Client: My target is a bacterial MaoC-like domain-containing protein. Where does the starting nanobody sit on it?

Target: MIQAEDRKFVSLRIGEIASFERTIRADDVRAFADLSGDYSPLHMDDDYARSTQFGDRLVHGMFLGSLVSRLVGMHMPGKHALLMKESLEFKKPVRIGDTVRIEGEIMIASPSTHIIELDIRLYAENMLVATGRVHVQVRDE

Starting nanobody: QVQLQESGGGLVQAGGSLRLSCAASGSVSSLSRMGWYRQAPGKQREFVAISKPGIIAYAGSVKGRFTISRDNAKNTVYLQMNSLEPEDTAVYYCNVEDKDPSYWGQGTQVTVSA

Consultant: On strands and adjoining loops, where the target's Arg101, Glu103, Glu105 and Arg121 form a mixed-charge patch near Ile17 and Tyr123. Every structure and outcome here is computed, not measured. Numbering runs sequentially along each chain, without an antibody scheme.

Client: What does G54K/D100E/S102E do?

Consultant: The predicted effect is strongly negative. Originally, CDR3's Asp100 forms a salt bridge with target Lys92, and Ser102 hydrogen-bonds to target Arg101, while CDR2's Gly54 has no lasting contact. The variant cannot be placed reliably, so the cause is unclear.

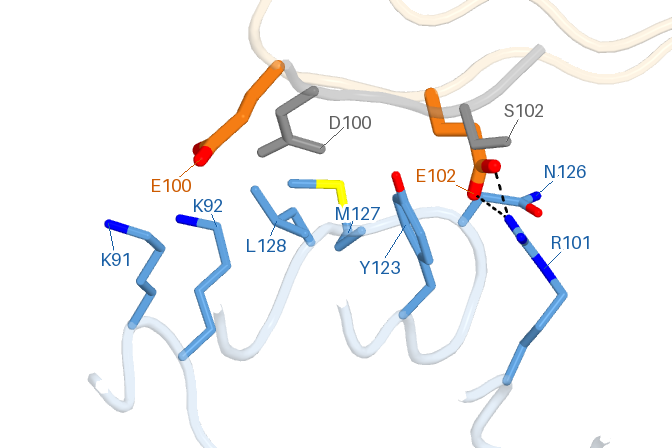
Binder mutations S102E/D100E near target Lys92, Arg101 and Leu128, with old side chains gray, new ones orange and target residues blue. Only one of the repeated predictions is pictured each time, with dashes for its possible hydrogen bonds; the description keeps to bonds found in a majority of the models.

Client: And K52R/E97W/D100Y?

Consultant: Far less likely to bind, by the model. CDR2's Lys52 pairs with target Glu105, and CDR3's Glu97 with target Arg101 and Arg121. Aromatics at 97 and 100 remove charge and add bulk, but without a trustworthy pose their fit is unknown.

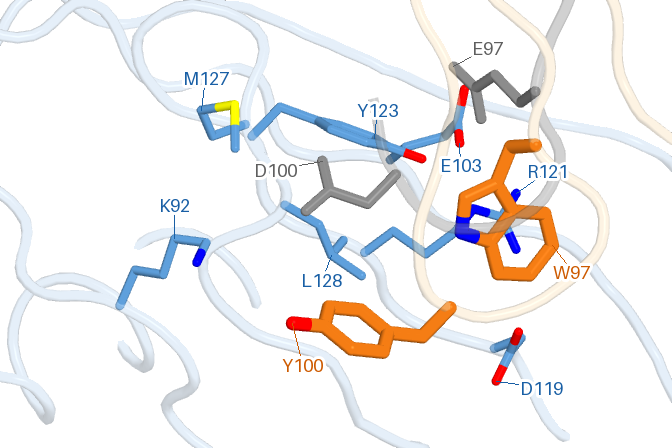
E97W/D100Y beside target Lys92, Arg121 and Tyr123.

Client: What about I50L/D100S?

Consultant: The predicted effect is again strongly negative, and no dependable pose emerges. CDR2's Ile50 originally rests against target Gly15 and Ile17. Leucine branches differently, and serine cannot keep Asp100's salt bridge; either could matter.

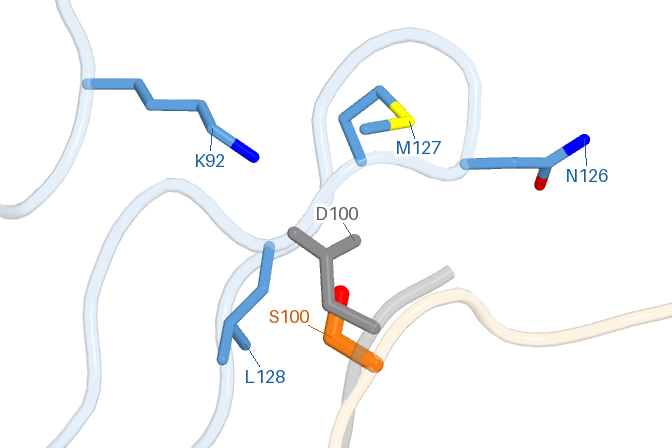
D100S overlaid on the earlier pose, near target Lys92 and Leu128.

Client: How does R33M/I50F fare?

Consultant: The model makes it much less likely to bind. CDR1's Arg33 forms salt bridges with target Glu103 and Glu105, which methionine cannot do, and phenylalanine may crowd position 50. Both are inferences, since the variant's placement is uncertain.

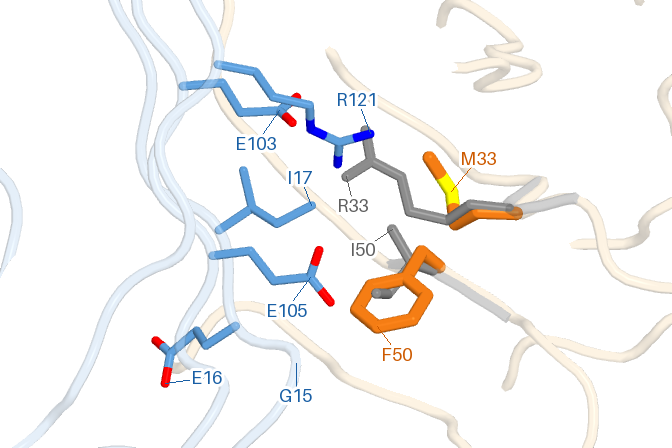
R33M/I50F overlaid on the earlier pose, near target Ile17, Glu103 and Glu105.

Client: And R33K/Y58R?

Consultant: It has a large negative predicted effect, with no convincing pose. Lysine keeps Arg33's charge but may not span both target glutamates. CDR2's Tyr58 only grazes target Glu16, though its replacement could also contribute.

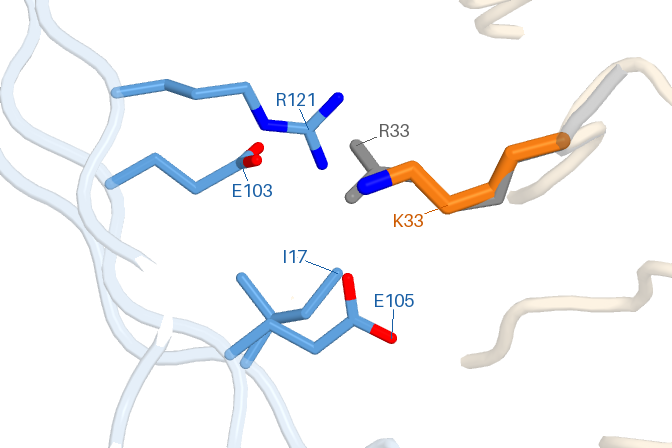
R33K overlaid on the earlier pose, near target Glu103 and Glu105.

Client: What happens with K99R/P101Q?

Consultant: The predicted effect is positive, making this the best design so far. In CDR3, Lys99 brushes target Tyr123, whereas Arg99 has no stable partner. Gln101 settles against target Met127, which proline only skims. Binder Asp100 gains a backbone-to-backbone hydrogen bond with target Leu128, although the salt bridges to target Lys92 and Arg121 disappear. Removing proline may let the loop adjust.

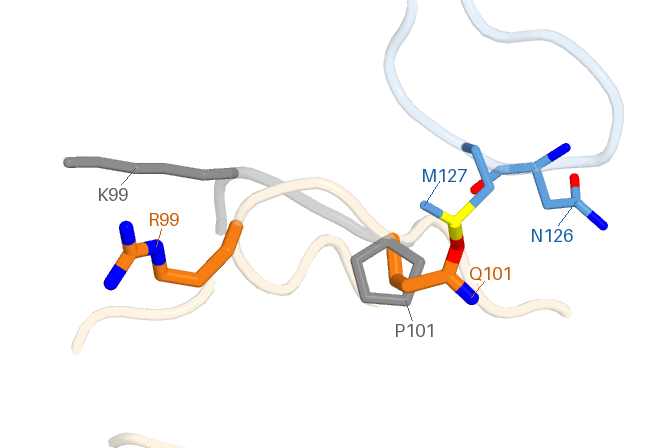
P101Q/K99R with target Asn126 and Met127.

Client: Building on that, what about E97L/D98N/S102E?

Consultant: More likely to bind, by the model, so these mutations carry forward. Leu97 gives up Glu97's bonds to target Arg101 and Tyr123 and makes only light contact, but removes a negative charge beside target Glu103. Glu102 takes over the salt bridge to Arg101, while position 98 has no steady contact either way. Reduced repulsion may contribute.

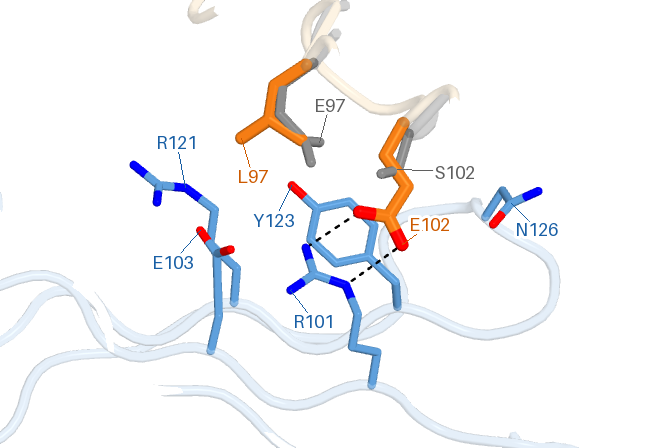
S102E/E97L among target Arg101, Glu103 and Tyr123.

Client: And Y58F/E102R?

Consultant: The predicted effect is sharply negative, leaving no reliable pose. Arg102 puts a positive charge where glutamate pairs with target Arg101, plausibly causing repulsion. Losing binder Tyr58's hydroxyl may matter too.

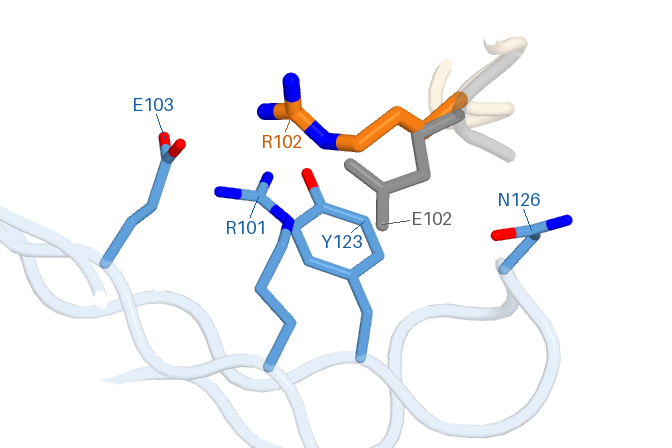
E102R overlaid on the earlier pose, near target Arg101 and Tyr123.

Client: How about R33F/Y58Q/D100E?

Consultant: By the model, this variant is far less likely to bind. Phenylalanine cannot reproduce Arg33's salt bridges, glutamine replaces the lightly touching Tyr58, and glutamate lengthens a side chain lying against target Leu128. The new contacts are too uncertain to interpret.

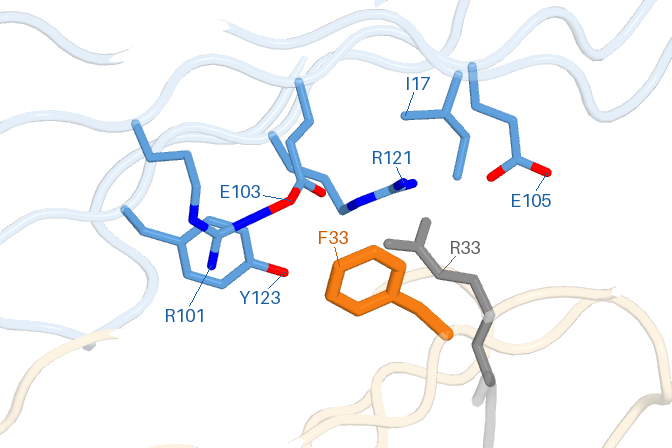
R33F near target Ile17, Glu103 and Glu105.

Client: What does D100E/Q101G/E102S do?

Consultant: Its predicted effect is strongly negative. Glu100 loses the hold on target Leu128, and Gly101 loses glutamine's contacts with target Asn126 and Met127. Ser102 trades the salt bridge to target Arg101 for a hydrogen bond and drops its backbone pairing with Asn126. CDR3 appears to loosen from this stretch.

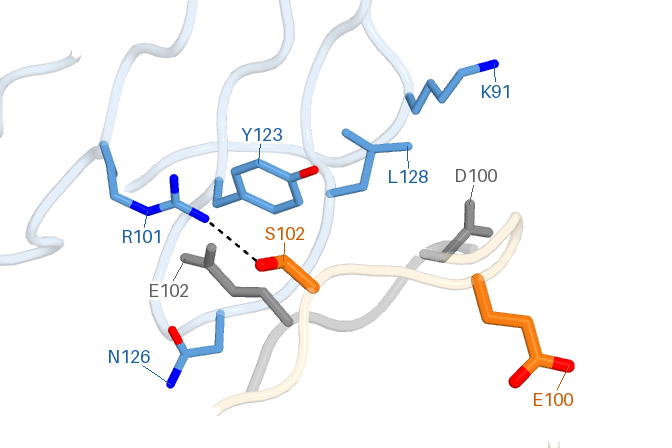
E102S/D100E with target Arg101, Asn126 and Leu128.

Client: And L97E/N98D?

Consultant: Much less likely to bind, according to the model. Glu97 gains a salt bridge with target Arg121 and a hydrogen bond to Tyr123, while Asp98 finds no partner. However, framework Gln44 loses target Phe20 and its bond to Glu21, and framework Phe47 loses target Glu16. With binder Glu102 present, the restored acids may make CDR3 too negative.

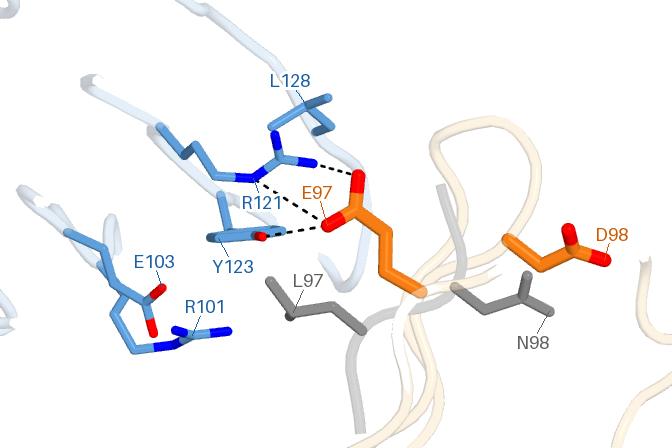
L97E/N98D near target Glu103, Arg121 and Tyr123.

Client: What about I55V/E102S?

Consultant: The predicted effect is positive, and this becomes the best design so far. CDR2's Val55 nestles against target Ile14, which isoleucine only grazes. Ser102 again swaps the salt bridge for a hydrogen bond to target Arg101, while binder Leu97 now leans on target Arg121 and binder Asp100 forms a salt bridge with it. The interface seems to resettle, but neither mutation can be credited alone.

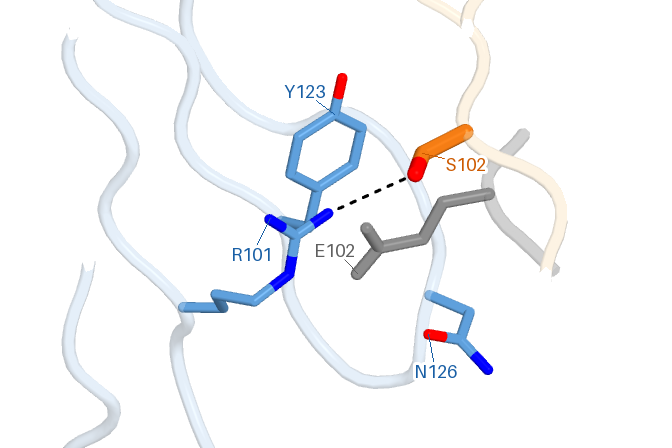
E102S beside target Arg101, Tyr123 and Asn126.

Client: From there, how does L97G/D100E/S102E fare?

Consultant: It is far less likely to bind, by the model. Gly97 and Glu100 both lose contact with target Arg121, and binder Arg33 loses its salt bridges. Renewed backbone bonds to target Asn126 and Leu128, and Glu102's pairing with target Arg101, apparently cannot compensate.

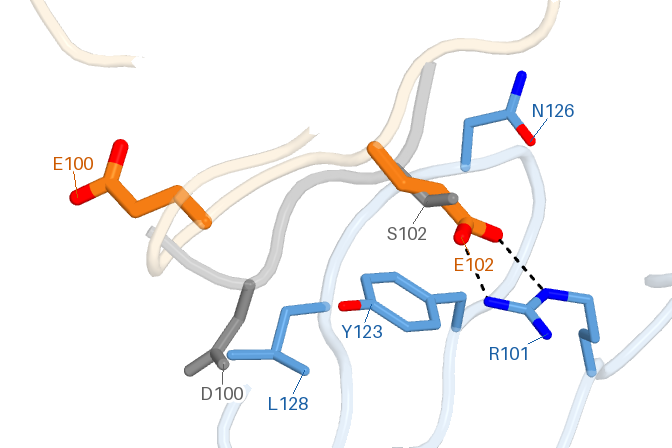
D100E/S102E near target Arg101, Asn126 and Leu128, with the old binder overlaid on the new pose.

Client: And L97E/Q101M?

Consultant: Here the predicted effect is negative. Glu97 exchanges leucine's packing against target Arg121 for bonds to Arg101 and Tyr123, but sits near the like-charged Glu103. Met101 lies against target Asn126 and Met127, where glutamine now has only a light touch. Repulsion, or binder Val55 and Ala57 losing target Ile14 and Glu16, may outweigh those gains.

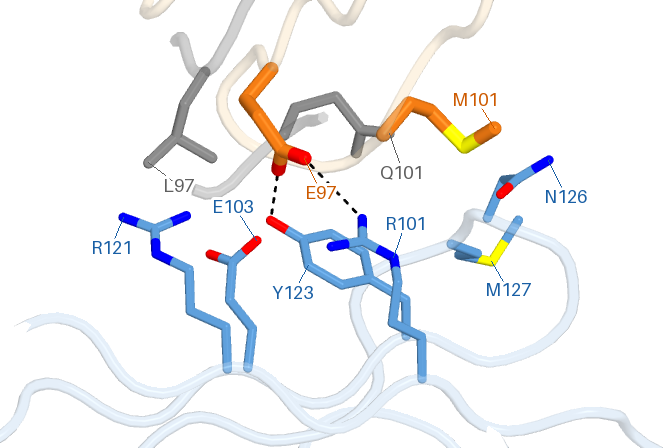
L97E/Q101M with target Arg101, Glu103, Asn126 and Met127.

Client: What happens with R33K/A57S?

Consultant: The predicted effect is strongly negative, and the binder shifts. Lys33 pairs with target Glu105 and reaches Gly15's backbone, but misses Glu103. CDR2's Ser57 merely brushes target Arg13, whereas alanine sits against Gly15 and Glu16. Framework Tyr37 also loses its hydrogen bond to target Glu103.

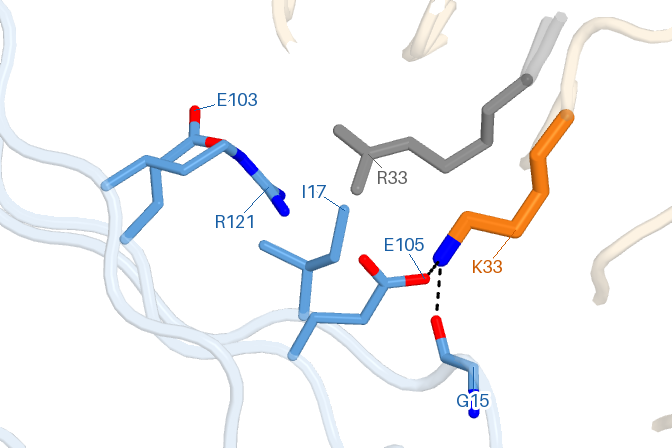
R33K near target Gly15, Glu103 and Glu105.

Client: Which design comes out best overall?

Consultant: The one carrying I55V/E97L/D98N/K99R/P101Q, with serine restored at 102. By the model, it is far more likely to bind than the start, and its interface is confidently predicted.

Final design: QVQLQESGGGLVQAGGSLRLSCAASGSVSSLSRMGWYRQAPGKQREFVAISKPGVIAYAGSVKGRFTISRDNAKNTVYLQMNSLEPEDTAVYYCNVLNRDQSYWGQGTQVTVSA

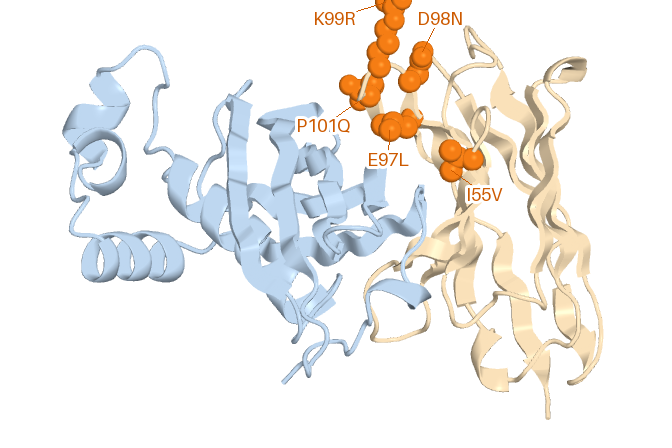
The whole final complex, with the target pale blue, the binder pale orange and side chains that differ from the start as orange spheres.

Client: So what does this target want from a binder?

Consultant: The predictions favor matched charges: binder Arg33 against target Glu103 and Glu105, Lys52 against target Glu105, and Asp100 against target Arg121. They prefer leucine to glutamate at 97, where target acids and bases sit together. Serine or glutamate at 102 can engage target Arg101, depending on accompanying mutations. Nonpolar Phe47, Ile50, Val55 and Ala57 cover the target from Ile14 to Ile17, while framework Tyr37, Gln44 and Trp104 add hydrogen bonds and packing.

The predictions disfavor variants that replace Arg33, Ile50 or Asp100, even conservatively, or put arginine at 102 or glycine at 97 or 101. Those mutations always come with others, so their individual costs remain inferences.